Researcher: How does a nanobody grip a patch of β-strands and loops where greasy side chains lie among acidic and polar ones? It has to cover the former without leaving the latter short of partners. Our target is a cupin domain-containing protein from Alphaproteobacteria.

Target sequence: MCNTTPPAPDVAAIGTKMLENNRIRVTEWRFKKKGDSTGWHKHEYDYVVVPLFTGILEIETPDKGRISWPVENGIPYTREANTEHDVINGNDFECAFIEVELLEPPQKK

Starting nanobody: QVQLQESGGGLVQAGGSLRLSCAASGSIDKIFSGGWYRQAPGKQRELVAHSISNDYTRYADSVKGRFTISRDNAKNTVYLQMNSLKPEDTAVYYCNAFVRRLFLDFEEYWGQGTQVTVSS

Predicted complex (target, then binder):
């Protein structure tokens, strides 16, 4: 009988909604210390990430385990809907990024 | 498309030095991040060093003070200077790079690996 679940990581990235309209939703994710995480989640929409730091996000993924994702302050990148992961502050300092979700059905190809 | 070519591996005595090079070729605007990973037989691949822009460098604890990552942006080349080598540094070393083509994205690439063997 399976009766063990790993404890949730010590919490928590702080999500603060900054802006929302019919087209976009903008959230700041802030990680006060090393090890703070968003928790496992799945994105409903395509989104843009704008880092507010240069450093590493550690990411737990369903198919590649834990990966180290480099980011540079102010340099955006995109992610597709249905991305499923847990994002963790891998740095020895407080960090944050801005997440801009595109509030429309994801495009396949 | 982008290809990464490693060089500089080989056999070296404990206490010696090697310098690995990773040259990126193809349609590249910029190497955003360059790094080195290594994998010894029967072990998981592990991070050795990352460099992001000129602002951030991270090393595995086991190599701090002995290895230095650097790069030459004009040549789209990332280097790993390995000093004071130990037998436990023996592994296949893989170059990893995040490169940007056009303004809209960047992609991760891996080299094929170069063997480093440190004899005692």
């Amino acid at each position: 009988m399976c009766n063990t679940t790993p404890p949730a990581p010590d919490v928590a990235a702080i999500g603060t909604k900054m802006l929302e309209n019919n087209r976009i939703r903008v959230t700041e994710w802030r990680f006060k210390k090393k090890g703070d995480s968003t928790g496992w989640h799945k994105h409903e929409y395509d989104y843009v990430v704008v880092p507010l730091f240069t450093g590493i996000l550690e990411i737990e993924t369903p198919d590649k385990g834990r990966i180290s994702w480099p980011v540079e302050n102010g340099i955006p990148y995109t992610r597709e809907a249905n991305t499923e992961h847990d994002v963790i502050n891998g740095n020895d300092f407080e960090c944050a990024f801005i997440e801009v979700e595109l509030l429309e059905p994801p495009q396949k190809k | 498309q982008v290809q990464l070519q490693e060089s500089g591996g080989g056999l070296v005595q404990a206490g010696g030095s090697l310098r690995l090079s990773c040259a990126a070729s193809g349609s590249i605007d910029k190497i955003f991040s360059g790094g080195w990973y290594r994998q010894a037989p029967g072990k998981q691949r592990e991070l050795v060093a990352h460099s992001i822009s000129n602002d951030y460098t991270r090393y595995a604890d086991s190599v701090k003070g002995r290895f230095t990552i650097s790069r030459d942006n004009a040549k789209n080349t990332v280097y790993l200077q390995m000093n004071s080598l130990k037998p436990e540094d023996t592994a296949v070393y893989y170059c990893n790079a995040f490169v940007r083509r056009l303004f809209l994205d960047f992609e991760e690439y891996w080299g094929q690996g170069t063997q480093v063997t440190v004899s005692s």

Modeller: The structures and outcomes here all reflect a computer model's view of the interface, not measurements. Numbering is sequential along each chain, with no antibody scheme.

At the start, the binder's CDR1 rests on the target's Pro70 to Glu72. CDR2 covers the target's Thr54 to Ile56 and reaches its Glu58 and Phe93, while CDR3 lays aromatic rings against the target's Trp69, Pro70 and Tyr77. Each variant is made from and compared with the incumbent, the best design so far.

Researcher: What happens with S33T+D55K+Y56N?

Modeller: It is expected to be a much weaker binder, so the starting design stays. In that design, binder Ser33 touches target Pro70, binder Asp55 sits near the like-charged target Glu72, and binder Tyr56 covers the target's Thr54, Gly55, Ile56 and Phe93. The variant cannot be placed reliably. Losing the broad ring may outweigh any relief of charge repulsion, but the mutations are not separated.

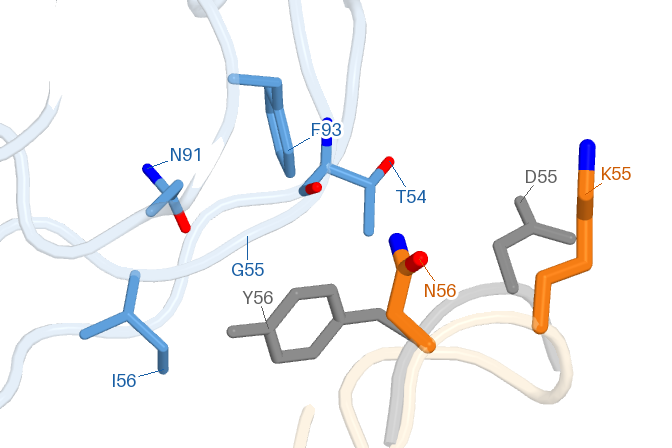
Y56N and D55K, overlaid on the earlier pose near target Thr54, Ile56 and Phe93, with old side chains gray, new ones orange and target residues blue. Throughout, dashed lines are the polar contacts of just the one model drawn; the text counts only contacts that most of the models share.

Researcher: And K30R+H50E?

Modeller: This pair is expected to help, and becomes the incumbent. In CDR1, Lys30 only grazes target Glu72, whereas arginine forms a salt bridge with it. In CDR2, His50 rests against target Ile56, while glutamate merely brushes that residue and Pro70. Binder Arg58 also loses its hydrogen bond to the backbone of target Gly90. Arginine's longer reach plausibly pays for these losses, though neither mutation is isolated.

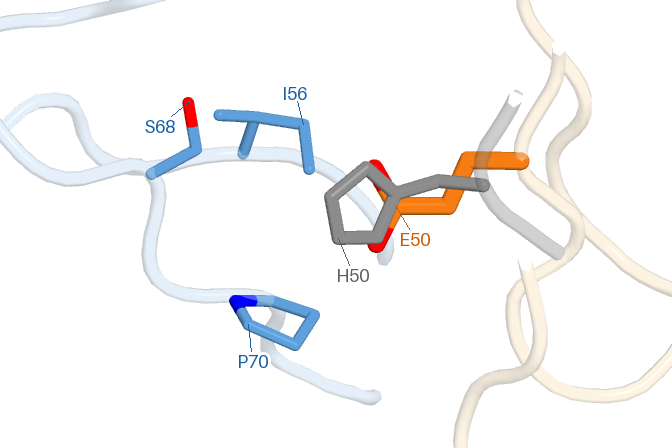
H50E beside target Ile56, Ser68 and Pro70.

Researcher: What about D105H, in CDR3?

Modeller: It is expected to hurt badly, and is dropped. The incumbent's Asp105 nestles against target Thr78 and hydrogen-bonds to its backbone and side chain. With histidine, no dependable binding arrangement emerges. A bulkier ring probably cannot reproduce the geometry of the compact carboxylate.

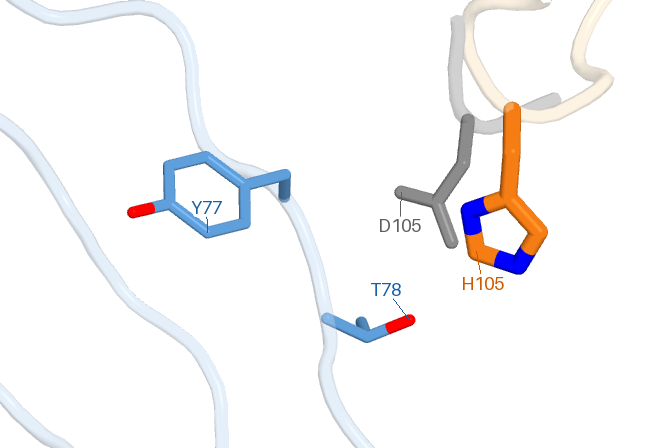
D105H beside target Tyr77 and Thr78.

Researcher: How does I52V fare in CDR2?

Modeller: Predicted binding is essentially unchanged, so the incumbent keeps isoleucine. Ile52 lies against the target's Thr54, Gly55 and Pro70, and valine gives up only Gly55. The smaller branched side chain seems to supply the packing that matters.

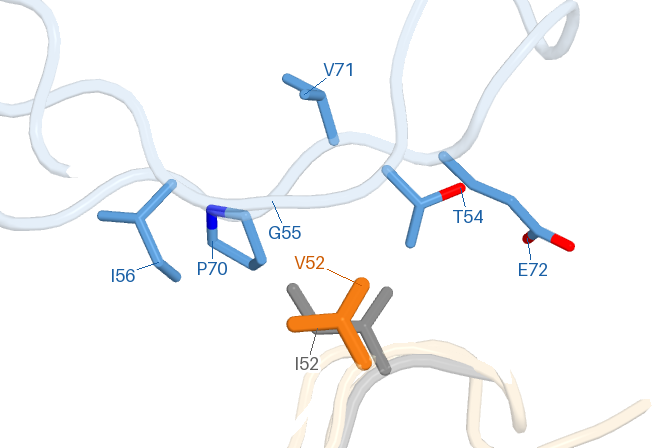
I52V among target Thr54, Gly55, Ile56 and Pro70.

Researcher: And F106P, in CDR3?

Modeller: That is expected to give a stronger binder, and it is carried forward. Proline meets the same target rings as phenylalanine, Trp69 and Tyr77. Elsewhere, binder Ile52 gains target Ile56, and binder Phe32 loses target Val71. Proline sits well against aromatic faces and restricts the backbone, so it may steady the loop, although the contacts alone don't settle the reason.

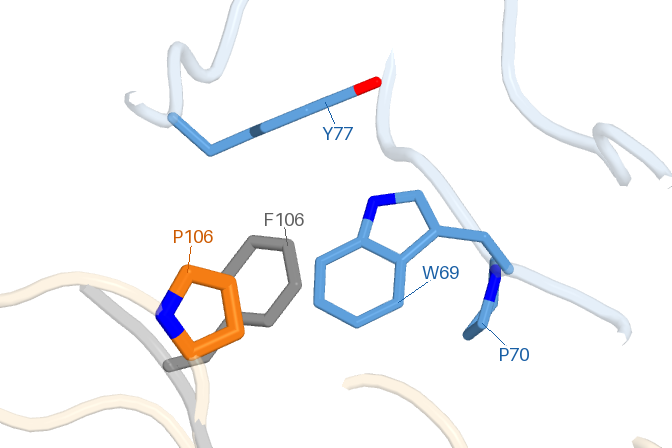
F106P beside target Trp69, Pro70 and Tyr77.

Researcher: What does R30L do?

Modeller: It is expected to hurt, so arginine stays. The salt bridge to target Glu72 disappears, leucine finds no lasting partner, and binder Pro106 slips off target Tyr77. A hydrocarbon cannot pair with a carboxylate, which supports the idea that the bridge is useful.

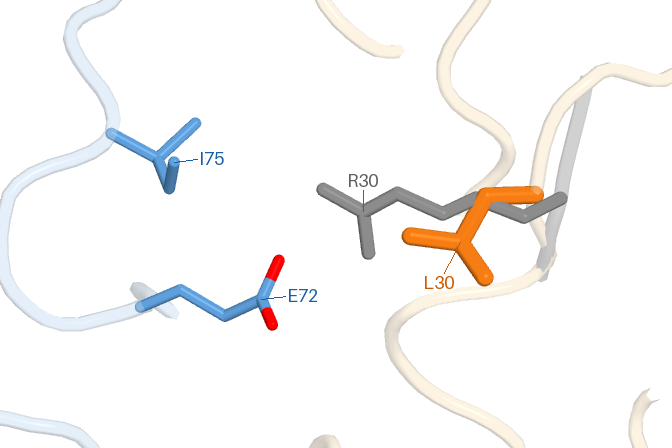
R30L near target Glu72 and Ile75.

Researcher: How about R30K+R58N+F98D?

Modeller: A far weaker binder is expected, and the incumbent stands. Its Arg30 pairs with target Glu72, its Arg58 pairs with target Glu58 while leaning on target Ile56, and its Phe98 covers target Trp69 and Pro70. The variant has no trustworthy placement. Removing a positive partner and putting an acid against nonpolar rings could both be costly, but the blame cannot be divided.

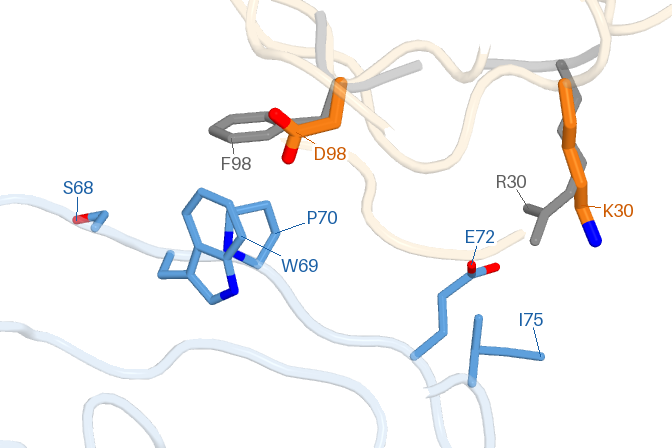
F98D and R30K, overlaid on the earlier pose near target Trp69, Pro70 and Glu72.

Researcher: And R30K+S33Q+R58F?

Modeller: These are expected to hurt greatly, and none is kept. They alter the binder's salt-bridging Arg30 and Arg58 and enlarge the small Ser33 against target Pro70. The position of the binder becomes too uncertain to read new contacts. Phenylalanine cannot replace the charge facing target Glu58, and glutamine may be crowded, but either explanation is an inference.

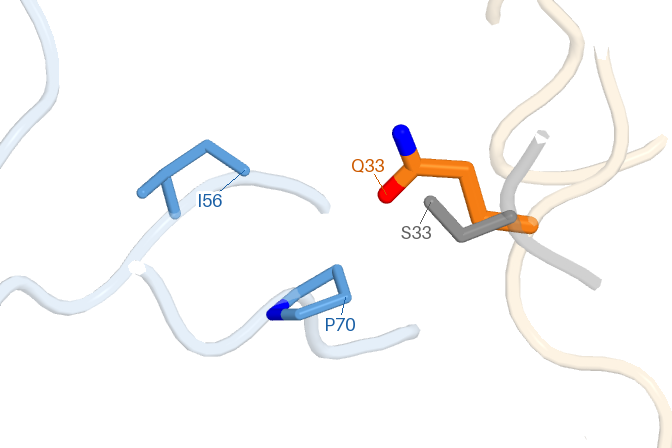
S33Q beside target Ile56 and Pro70.

Researcher: What comes of S53E+D105M?

Modeller: It is expected to be a much weaker binder and is set aside. In the incumbent, Ser53 of CDR2 hydrogen-bonds to target Glu72, and Asp105 to target Thr78. No convincing complex is predicted for the variant. Glutamate would bring acid against acid, and methionine lacks aspartate's hydrogen-bonding oxygens, so either could be responsible.

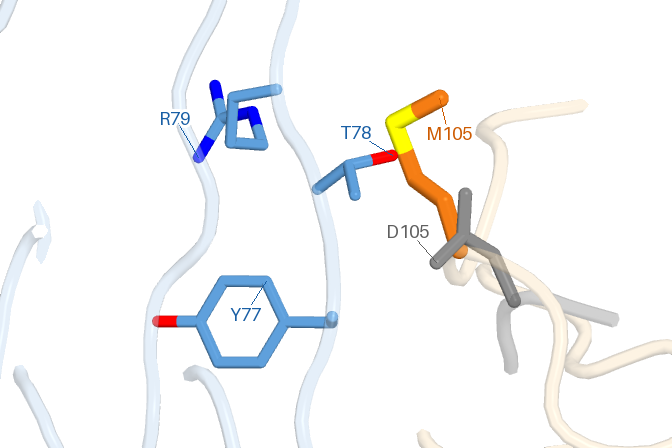
D105M near target Tyr77, Thr78 and Arg79.

Researcher: What about E50H+I52V+L102R?

Modeller: The combination is expected to help, and becomes the incumbent. The restored His50 settles against target Ile56, which glutamate only skims. Binder Val52 holds the target's Thr54, Ile56 and Pro70, releasing Gly55. Position 102 in CDR3 has no consistent target contact as leucine or arginine. Since I52V alone is neutral in an earlier background, histidine's packing is an attractive explanation, but an indirect effect of Arg102 remains possible.

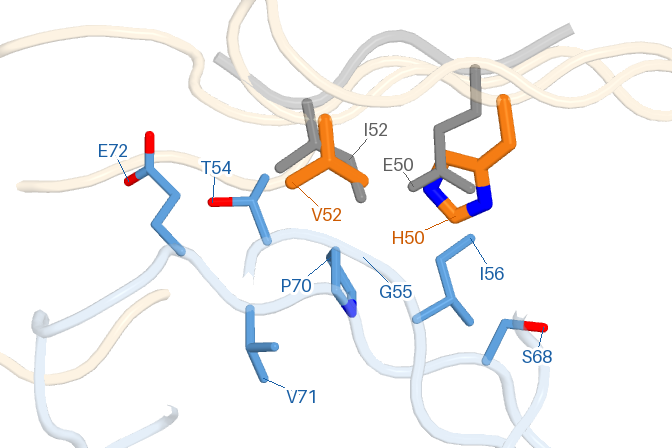
I52V and E50H near target Thr54, Ile56 and Pro70.

Researcher: How does F32V+R100P+D105N compare?

Modeller: It is expected to hurt severely, so the incumbent remains. Binder Phe32 touches target Pro70 and Glu72, but valine keeps only Glu72. In CDR3, Arg100 forms a salt bridge with target Glu72 and lies along Ile75, and proline does neither. Binder Asn105 touches target Tyr77 but retains only the backbone hydrogen bond at Thr78. Binder Tyr56 gains target Asn91, while binder Pro106 loses Tyr77. The lost bridge and thinner packing are likely contributors.

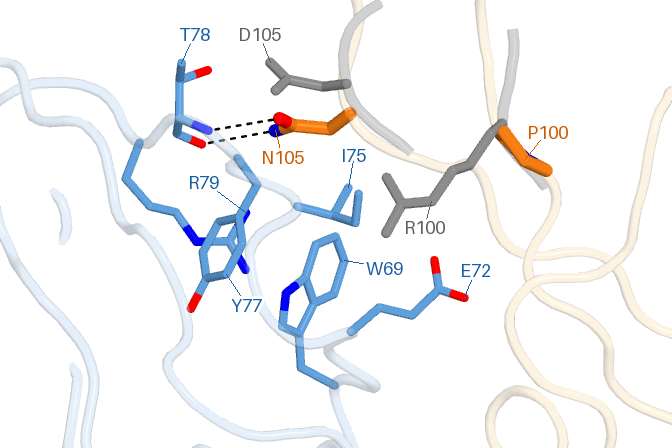
D105N and R100P near target Glu72, Ile75, Tyr77 and Thr78.

Researcher: And N54G+D105N?

Modeller: No appreciable change is expected, and the pair is not adopted. Binder position 54, in CDR2, has no stable contact either way. Here Asn105 keeps the hydrogen bonds to the backbone and side chain of target Thr78, though its packing there goes and binder Pro106 leaves target Tyr77. Unless glycine compensates, hydrogen bonding seems more important than charge at 105. That points suspicion in the previous variant toward F32V or R100P.

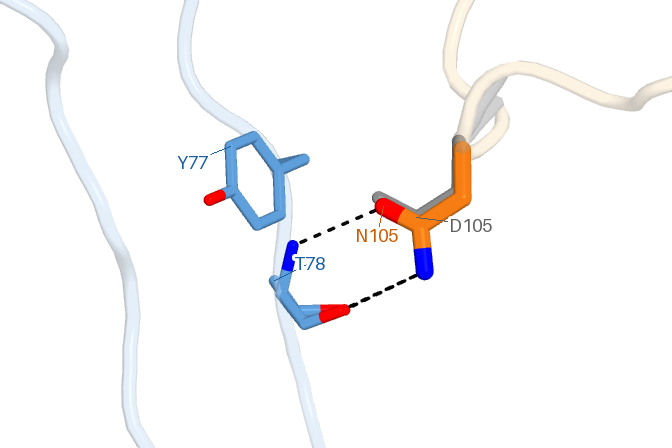
D105N beside target Tyr77 and Thr78.

Researcher: What does Y56K do?

Modeller: It is expected to make a weaker binder, so tyrosine stays. The incumbent's ring spans the target's Gly55, Ile56 and Phe93. Lysine reaches only target Thr54, with which binder Asp55 loses contact. A flexible, charged chain appears to be a poor cover for this nonpolar patch.

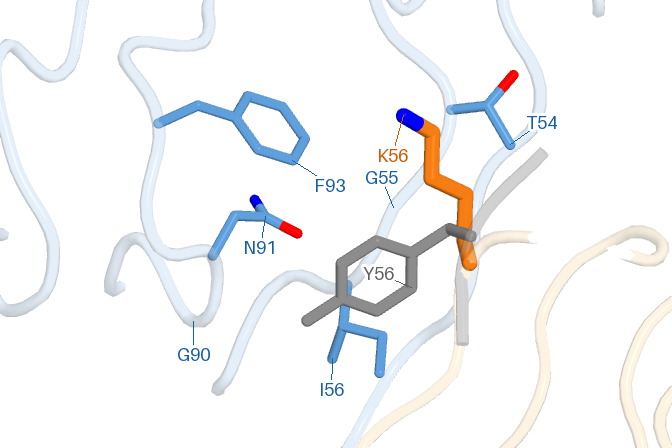
Y56K among target Thr54, Gly55, Ile56 and Phe93.

Researcher: What about G34P+V52I+R58D?

Modeller: This is expected to hurt a great deal, and is discarded. Binder Arg58 offers packing on target Ile56, a salt bridge to target Glu58 and a hydrogen bond to target Ser68. Aspartate offers none of these and may repel the glutamate. Binder Ile52 keeps target Ile56 but trades Thr54 and Pro70 for Gly55. Binder Ser53 and Asp55 also part from target Glu72 and Thr54, respectively. Binder position 34 engages the target in neither form, though proline could distort the backbone. The charge reversal is a plausible cause, but is not isolated.

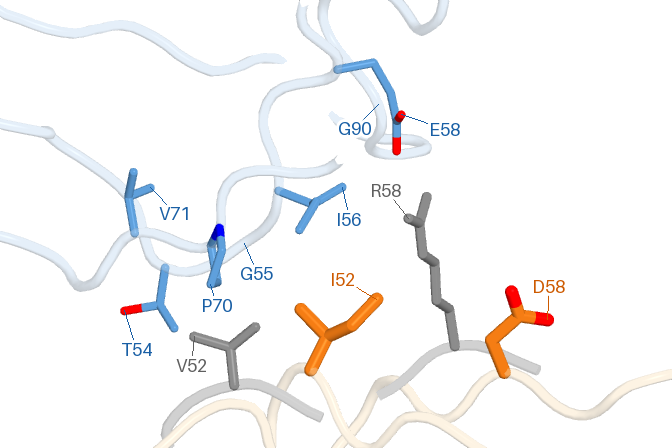
V52I and R58D near target Gly55, Ile56, Glu58 and Pro70.

Researcher: And S33Y+S53L+D55G?

Modeller: A much weaker binder is expected, leaving the incumbent in place. Binder Tyr33 adds target Ile56 to serine's contact with Pro70. However, binder Leu53 loses the hydrogen bond to target Glu72, only grazing it and Thr54, and the new glycine gives up aspartate's contact with Thr54. The binder's Val52, Tyr56 and Arg58 lose their links to the target's Pro70, Phe93 and Glu58, respectively. Perhaps the large tyrosine wedges CDR2 away, so that a local gain costs contacts nearby.

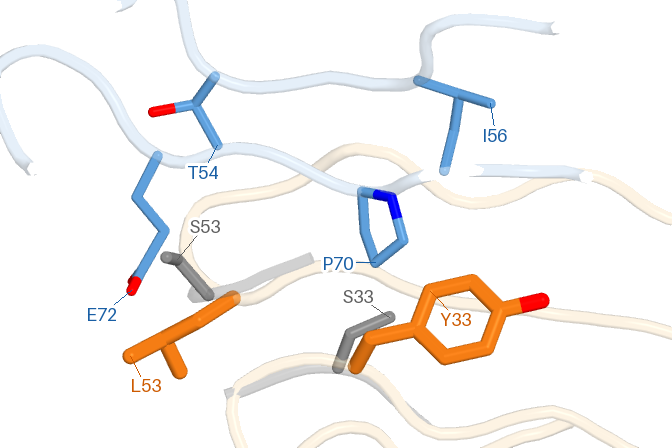
S53L and S33Y near target Thr54, Ile56, Pro70 and Glu72.

Researcher: How does H50Y fare?

Modeller: It is expected to hurt, and histidine stays. Both rings touch target Ile56, but with tyrosine, binder Val52 no longer does. The larger ring may displace its neighbour.

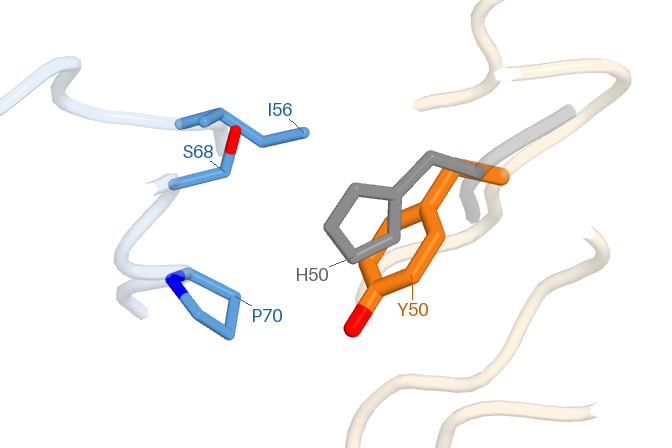
H50Y beside target Ile56, Ser68 and Pro70.

Researcher: Which design comes out best overall?

Modeller: The incumbent, which differs from the start by K30R+I52V+L102R+F106P. It is expected to be a much stronger binder than the starting nanobody, and its interface is predicted with confidence.

Final sequence: QVQLQESGGGLVQAGGSLRLSCAASGSIDRIFSGGWYRQAPGKQRELVAHSVSNDYTRYADSVKGRFTISRDNAKNTVYLQMNSLKPEDTAVYYCNAFVRRRFLDPEEYWGQGTQVTVSS

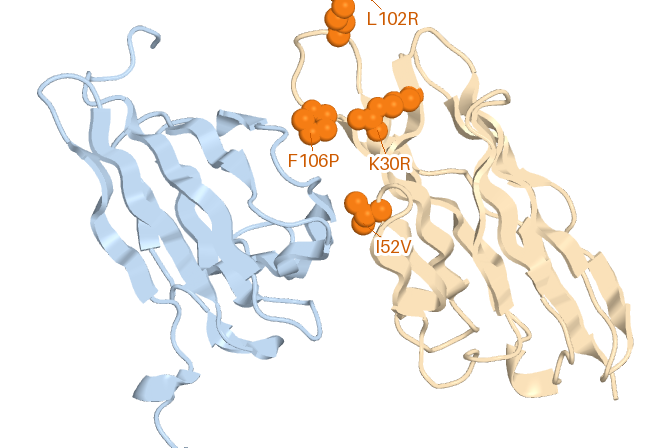
The whole final complex, with the target pale blue, the binder pale orange and side chains that differ from the start as orange spheres.

Researcher: So what does this target want from a binder?

Modeller: The predictions favor positive partners for its acids: binder Arg30 and Arg100 at target Glu72, helped by a hydrogen bond from binder Ser53, and binder Arg58 at target Glu58. Around target Ile56, they favor an aromatic at binder position 56, histidine at 50 and valine or isoleucine at 52. The target's Trp69, Pro70 and Tyr77 are covered by the binder's Phe32, Phe98 and Pro106, with a small Ser33 alongside. Target Thr78 suits a compact hydrogen-bonding residue at binder position 105, aspartate or probably asparagine.

Single mutations argue against leucine at binder position 30, tyrosine at 50, lysine at 56 and histidine at 105. Less certainly, because the mutations come in groups, the predictions disfavor bulk at 33, acids at 53, 58 or 98, and giving up Phe32, Arg58 or Arg100.